# A nanobody against a Liquorilactobacillus PARG-domain protein

The site posed a problem of mixed chemistry. A helical surface bearing a tryptophan and small aliphatic side chains ran into a polar end of serine, glutamate and histidine, so a binder had to cover nonpolar surface without burying polar groups unpartnered. The target was a microbial-type PARG catalytic domain-containing protein from Liquorilactobacillus, and the binder was a nanobody. All structures and effects on binding described here were computed, not measured.

Target sequence: MTNLTPTDYRNIAHHTMNLYQVEMNGLPQHSKLVKQLLVPNKNSSQNQTRIFVKNENLLTRLKKIPVGTKIGILSFASPIIIGGNFKAGINAQEQTICRNSYLYPELLQFRREYYYYNQQHENQGFYSRRMIVSQQVKFLRDETEMNYLRPARMIDVVSMAAPDVSLMKKKHYPISQRELRADLRWRITQILRQFAALGDQDLILGAFGCGSFENDAWMVAKIFQQQLTTTEFATAFKNIYFSITDLKQTAVFTAILSEHPRPLVDQK

Starting nanobody: DVQLQASGGGSVQAGGSLRLSCVASQNISSFKFVGWYRQVPGSQRERVALIVGDVKLYAGSVEGRFTISRDNAKNSIYLQMNNLKPEDSAVYYCRADGRGDYWGQGTQVTVSS

Residues are numbered sequentially along each chain, not by an antibody scheme. At the start, the nanobody's CDR2 residues Leu50, Val52, Val55 and Leu57, with framework Arg47, covered the target's Trp218 and its helix around Ala251. Lys32 and Phe33 of CDR1 lay farther along, near the target's Ser258 and Ala255, while CDR3 met the target's loop residues Glu259 and His260.

## 1. Phe33Val and Asp101Asn

Taken together, Phe33Val and Asp101Asn appeared to favor predicted binding, and this design became the current lead. In CDR1, Phe33 had rested against the target's Ala255 and Glu259, whereas valine only grazed Thr254, Ala255 and Ser258. In CDR3, Asp101 had lain against the target's His260, and asparagine merely brushed it and Ser258.

Lighter contacts do not explain a gain. The nanobody also shifted on the target, and removing a negative charge near Glu259 may have helped, but neither substitution could be credited separately.

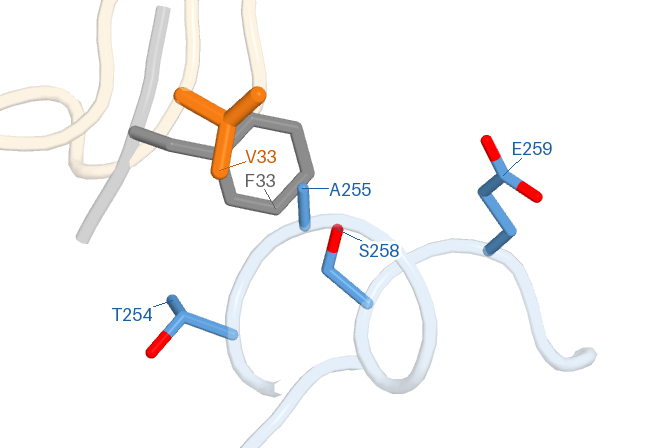
Phe33Val beside the target's Thr254, Ala255, Ser258 and Glu259, with the old side chain gray, the new one orange and target residues blue. The close-ups each come from a single predicted structure, whose polar contacts are dashed; a bond that most other predictions lack is treated as absent in the text.

## 2. Val52Ile and Arg95Tyr

Val52Ile with Arg95Tyr was worth a look, because it severely impaired predicted binding. In the current lead, Val52 of CDR2 sat against the target's Ala251 and Thr254, and Arg95 of CDR3 hydrogen-bonded to the side chain and backbone of the target's Ser258. The variant could not be placed reliably, so its contacts were unknown. Isoleucine might have crowded the helix, or tyrosine might have failed to replace arginine's bonds.

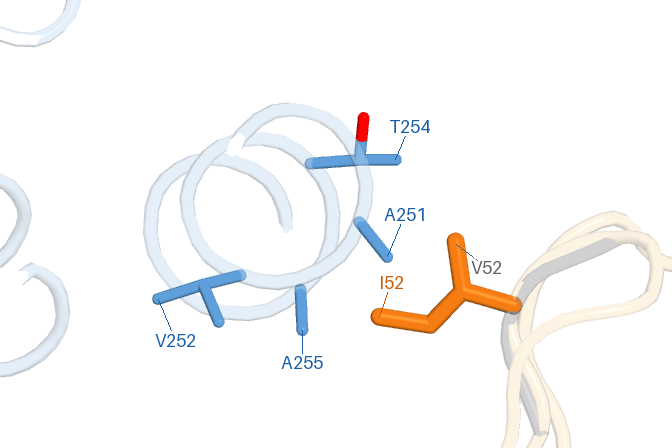
Val52Ile, laid onto the earlier design's pose, with the target's Ala251, Val252, Thr254 and Ala255.

## 3. Lys32Arg

For the Lys32Arg variant, the modelled interface bound about as well as before, and the current lead stayed. Lys32 in CDR1 had only skimmed the target's Leu264, Val265 and Asp266, and arginine made similarly faint contact with the target's Val53 and Thr254. In this pose the position seemed peripheral, with one long, positive side chain serving as well as another.

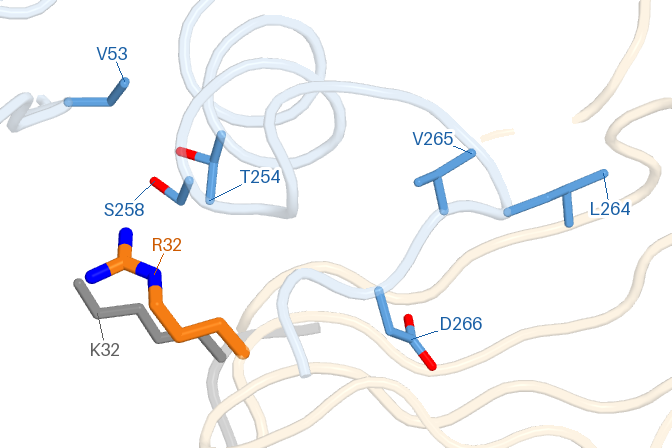
Lys32Arg with the target's Val53, Thr254, Ser258, Leu264, Val265 and Asp266.

## 4. Val52Thr and Asp97Glu

As a pair, Val52Thr and Asp97Glu appeared to disfavor predicted binding strongly. No dependable binding geometry emerged. Threonine kept valine's shape but swapped a methyl for a hydroxyl where the nanobody had met the target's Ala251 and Thr254. Asp97 in CDR3 had just reached the target's Ser258, and a longer acid could have brought its charge closer to Glu259. Either change could have been responsible.

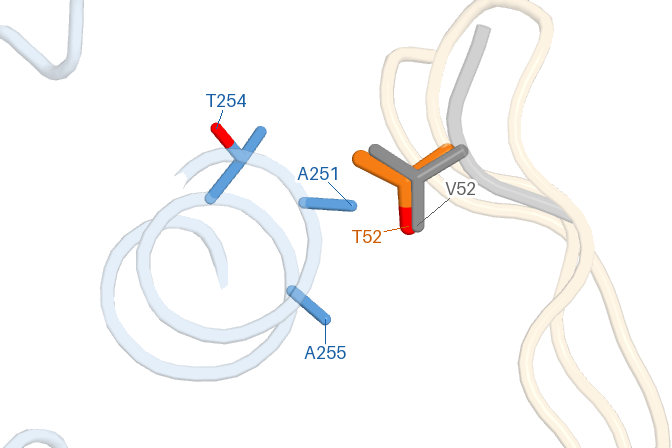
Val52Thr with the target's Ala251, Thr254 and Ala255.

## 5. Leu57Tyr and Arg95His

Leu57Tyr with Arg95His was informative, because it sharply weakened predicted binding. Leu57 in CDR2 had nestled among the target's Trp218, Lys248, Ala251 and Val252, a largely nonpolar patch that a rigid, hydroxyl-bearing ring might fit poorly. Histidine, shorter than arginine and mostly uncharged, may not have reached the target's Ser258. The complex was too uncertain to test either idea.

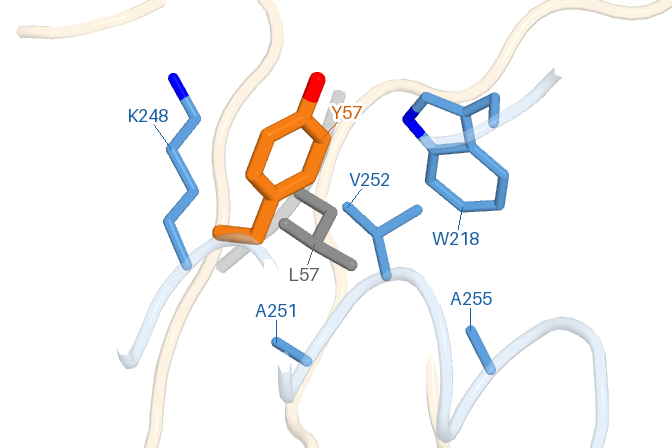
Leu57Tyr with the target's Trp218, Lys248, Ala251, Val252 and Ala255.

## 6. Arg95Tyr

For the Arg95Tyr variant, the interface was predicted to bind far worse. Arginine's hydrogen bonds to the target's Ser258 disappeared, and tyrosine found no lasting partner. The nanobody shifted, losing both the hydrogen bond from its Tyr37 and the salt bridge from its Arg47 to the target's Glu259. A new contact between its Trp103 and the target's Gln267 did not compensate.

Position 95 therefore seemed to help hold the whole orientation. This substitution alone could have accounted for the loss in design 2.

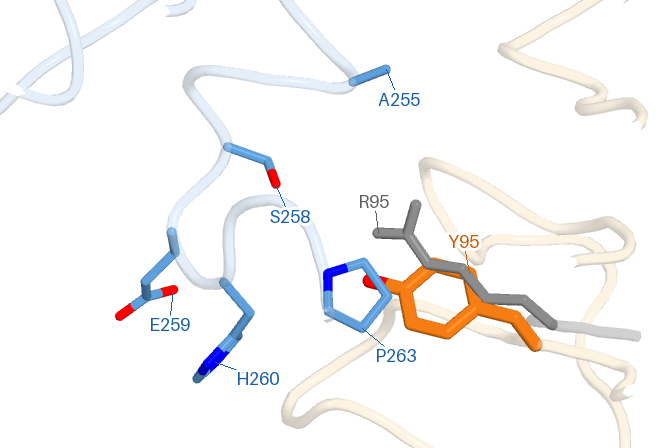
Arg95Tyr with the target's Ala255, Ser258, Glu259, His260 and Pro263.

## 7. Val52Ile and Arg95Val

Taken together, Val52Ile and Arg95Val appeared to be very unfavorable for computed binding, and the nanobody had no well-defined position. Valine has no side-chain donor with which to replace Arg95's hydrogen bonds to the target's Ser258. Isoleucine again added bulk beside the target's Ala251 and Thr254, but because it had only been tried alongside the loss of Arg95, its own effect remained unknown.

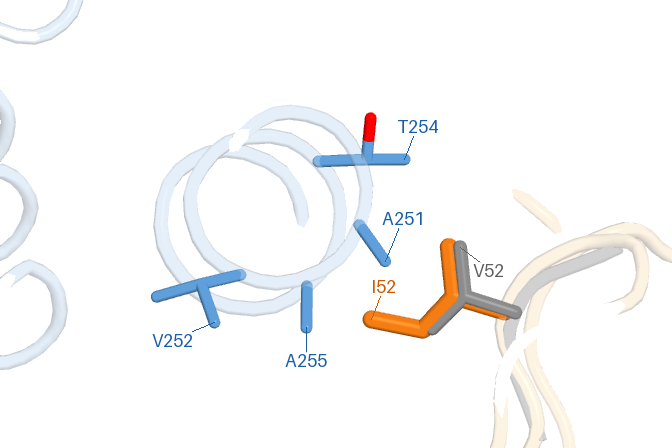
Val52Ile, overlaid on the earlier design's pose, with the target's Ala251, Val252, Thr254 and Ala255.

## 8. Val55Ala and Leu57Phe

Val55Ala with Leu57Phe deserved attention, because it greatly impaired predicted binding. Val55 in CDR2 had covered the target's Leu247 and Ala251, and alanine offered less surface for that. Phenylalanine put a broad, flat ring where leucine had fitted against the target's Trp218 and Val252. No trustworthy complex resulted. Both replacements were nonpolar, suggesting that hydrophobicity without the matching shape was not enough here.

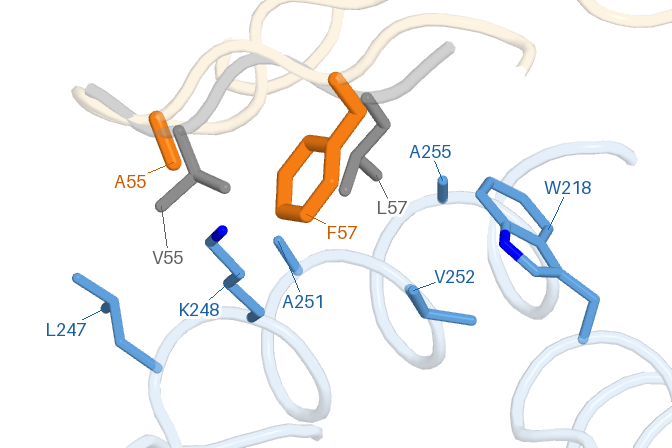
Leu57Phe and Val55Ala with the target's Trp218, Leu247, Lys248, Ala251, Val252 and Ala255.

## 9. Val52Thr and Leu57Glu

For the variant with Val52Thr and Leu57Glu, the modelled interface bound far worse, and its arrangement was unresolved. Both substitutions put polar groups where aliphatic side chains had covered the helix around the target's Ala251. Glutamate could in principle have paired with the target's Lys248, but stripping water from a carboxylate beside Trp218 and Val252 would probably have been costly.

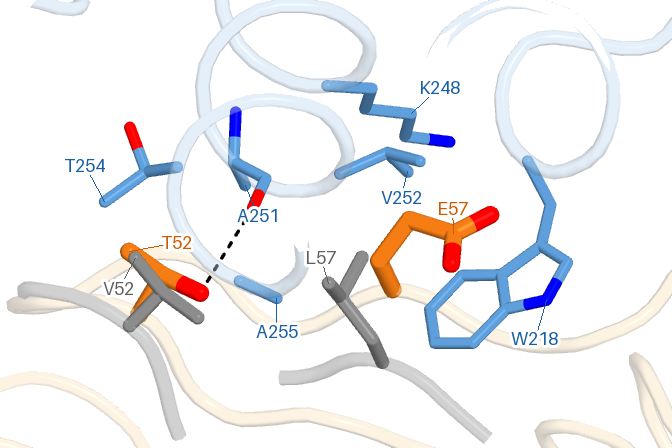
Leu57Glu and Val52Thr with the target's Trp218, Lys248, Ala251, Val252, Thr254 and Ala255.

## 10. Val52Ser

Taken on its own, Val52Ser appeared to disfavor predicted binding. Serine still touched the target's Ala251 and even hydrogen-bonded to its backbone, but it lost valine's contact with Thr254. A helical carbonyl usually has a hydrogen-bond partner already, so the new bond probably repaid little of the lost nonpolar contact.

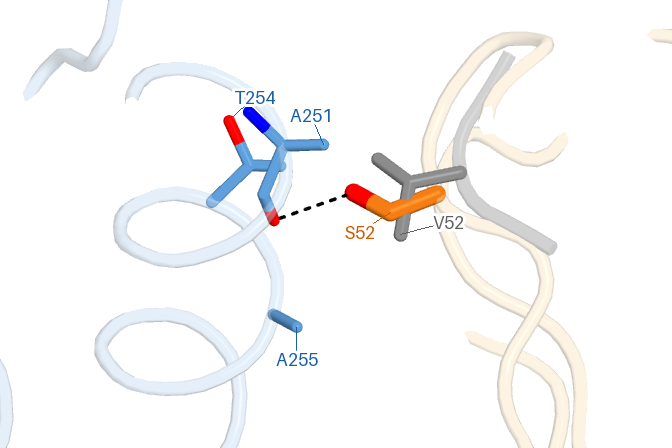
Val52Ser with the target's Ala251, Thr254 and Ala255.

## 11. Leu57Thr

Leu57Thr was worth examining, because by itself it badly impaired predicted binding. The nanobody no longer settled convincingly on the target. Threonine is shorter and more polar than leucine and probably could not span the target's Trp218, Lys248, Ala251 and Val252. Together with the aromatic and acidic replacements, which came with other changes, this suggested a need for both leucine's shape and its nonpolar character.

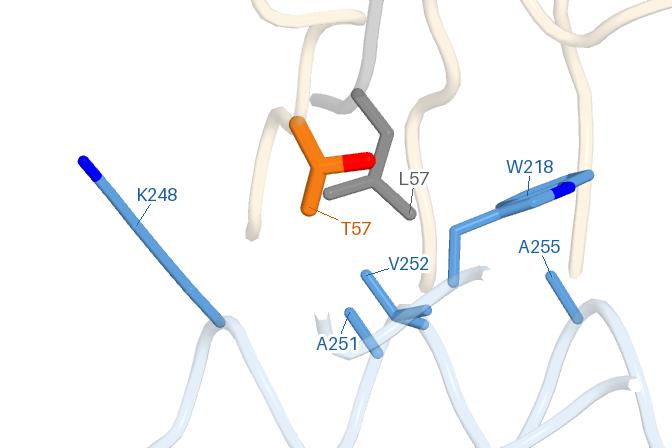
Leu57Thr with the target's Trp218, Lys248, Ala251, Val252 and Ala255.

## 12. Val33Phe and Asp97Val

With Val33Phe and Asp97Val, the interface was predicted to bind better, and this design became the current lead. The restored Phe33 lay firmly against the target's Ala255 and Ser258, which valine had only grazed. Val97 pressed against Ser258 as aspartate had not, and removed another negative charge near the target's Glu259.

The nanobody's Tyr37 and Arg47 lost their bonds to Glu259, so those were evidently dispensable, and Arg95 now formed a salt bridge with it. Closer packing plausibly explained the gain, though the two substitutions' shares were unknown.

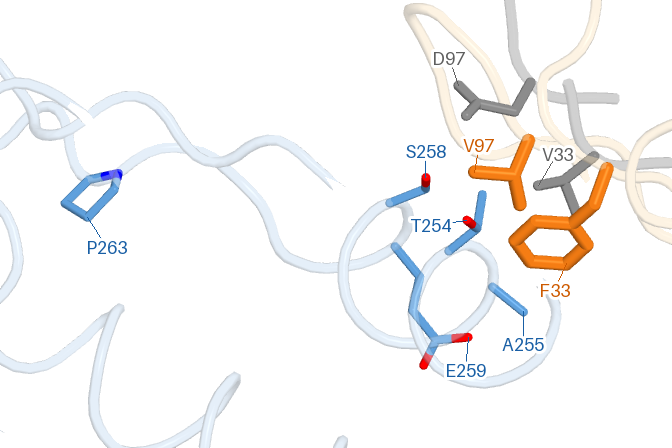
Val33Phe and Asp97Val with the target's Thr254, Ala255, Ser258, Glu259 and Pro263.

## 13. Arg95Lys

Taken alone, Arg95Lys appeared to favor predicted binding, and it was carried forward into the current lead. Lysine kept the salt bridge to the target's Glu259 without lying against that residue as arginine had. The nanobody's Phe33 and Val97 now both reached Glu259, and its Gly98 gained a backbone hydrogen bond to the target's His260.

The slimmer cation may have let its neighbors close in. Unlike tyrosine, histidine and valine, it preserved a long, positively charged side chain.

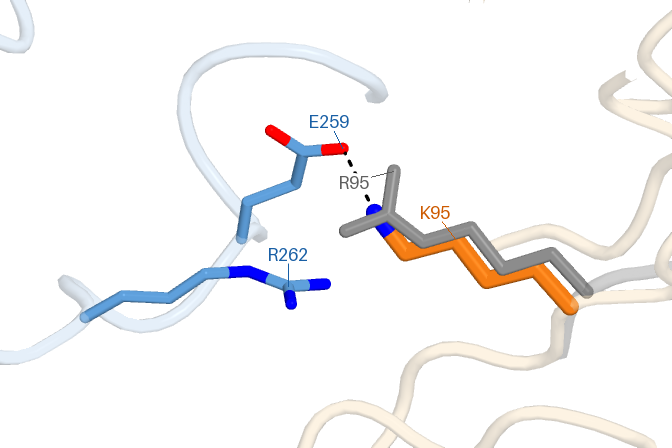
Arg95Lys with the target's Glu259 and Arg262.

## 14. Val97Phe and Gly100Arg

Val97Phe with Gly100Arg merited a look, because it weakened predicted binding drastically. Phenylalanine kept valine's contacts with the target's Ser258 and Glu259, but Arg100 made no persistent contact, whereas the glycine backbone had hydrogen-bonded to the target's His260. The nanobody's Gly98, Arg99 and Asn101 lost their hydrogen bonds to His260 too.

Glycine permits backbone angles that other residues resist, so replacing it may have reshaped CDR3, although the larger ring at 97 could also have displaced the loop.

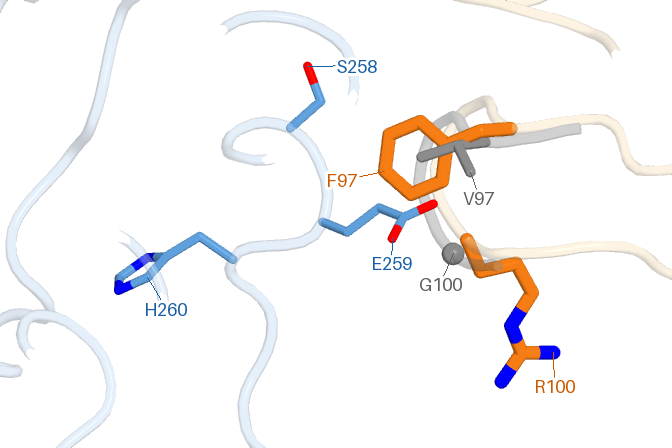
Val97Phe and Gly100Arg with the target's Ser258, Glu259 and His260.

## 15. Lys32Thr and Val97Leu

For the variant with Lys32Thr and Val97Leu, the computed interface bound much worse. Lys32 had by now settled against the target's Ser258, and threonine only brushed Ser258 and Thr254. Leu97 kept contact with Ser258 but lost Glu259. The hydrogen bonds from the nanobody's Gly98, Arg99 and Asn101 to the target's His260 vanished again, this time with Gly100 intact, which hinted that position 97 influenced the loop's shape.

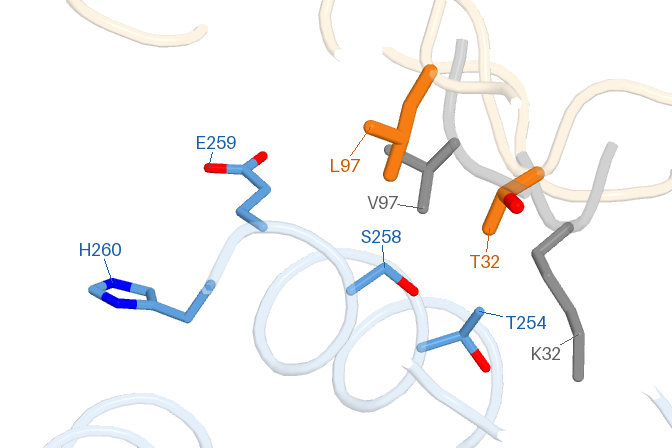
Val97Leu and Lys32Thr with the target's Thr254, Ser258, Glu259 and His260.

## 16. Lys56Pro and Val97Asn

Taken together, Lys56Pro and Val97Asn appeared to disfavor predicted binding. Neither lysine nor proline at position 56 engaged the target consistently, though proline could have strained CDR2. Asn97 made only glancing contact with the target's Ser258 and Glu259, and the same hydrogen bonds to His260 were lost. Every replacement of Val97 shared that loss, suggesting that this compact, beta-branched residue braced CDR3, although none was tested alone.

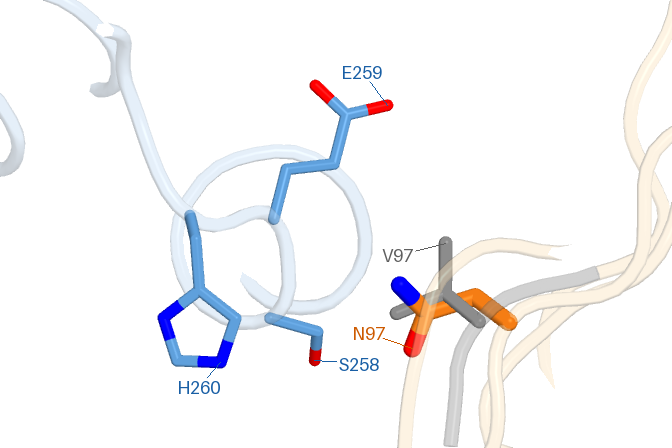
Val97Asn with the target's Ser258, Glu259 and His260.

## What this target wants from a binder

The best design overall was design 13, carrying Arg95Lys, Asp97Val and Asp101Asn, with Phe33 restored. Its interface was confidently modelled, and it was predicted to bind far better than the starting nanobody.

Final nanobody: DVQLQASGGGSVQAGGSLRLSCVASQNISSFKFVGWYRQVPGSQRERVALIVGDVKLYAGSVEGRFTISRDNAKNSIYLQMNNLKPEDSAVYYCKAVGRGNYWGQGTQVTVSS

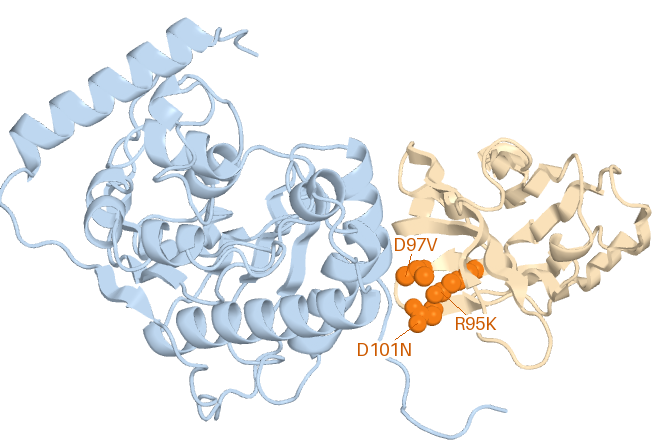
The final complex, with the target pale blue, the nanobody pale orange and side chains that differ from the start as orange spheres.

Against the target's Trp218 and the helix around Ala251, the predictions favored closely fitting aliphatic side chains in CDR2: Leu57 above all, with Val52 and Val55, supported by Leu50 and framework Arg47. In CDR1, the best design used Phe33 to cover the target's Ala255 and Glu259, and Lys32 to meet Ser258.

At the polar end, they favored a long cation at nanobody position 95, lysine over arginine, paired with the target's Glu259. They also favored a small, branched, nonpolar residue at 97, and a CDR3 in which the backbone of Gly98, Arg99 and Gly100, together with Asn101, hydrogen-bonded to the target's His260.

The clearest things to avoid were small polar residues at 52 or 57 and tyrosine at 95. Designs with several substitutions also argued, less directly, against aromatics or an acid at 57, other uncharged residues at 95, acids in CDR3 near the target's Glu259, and replacing Val97 or Gly100.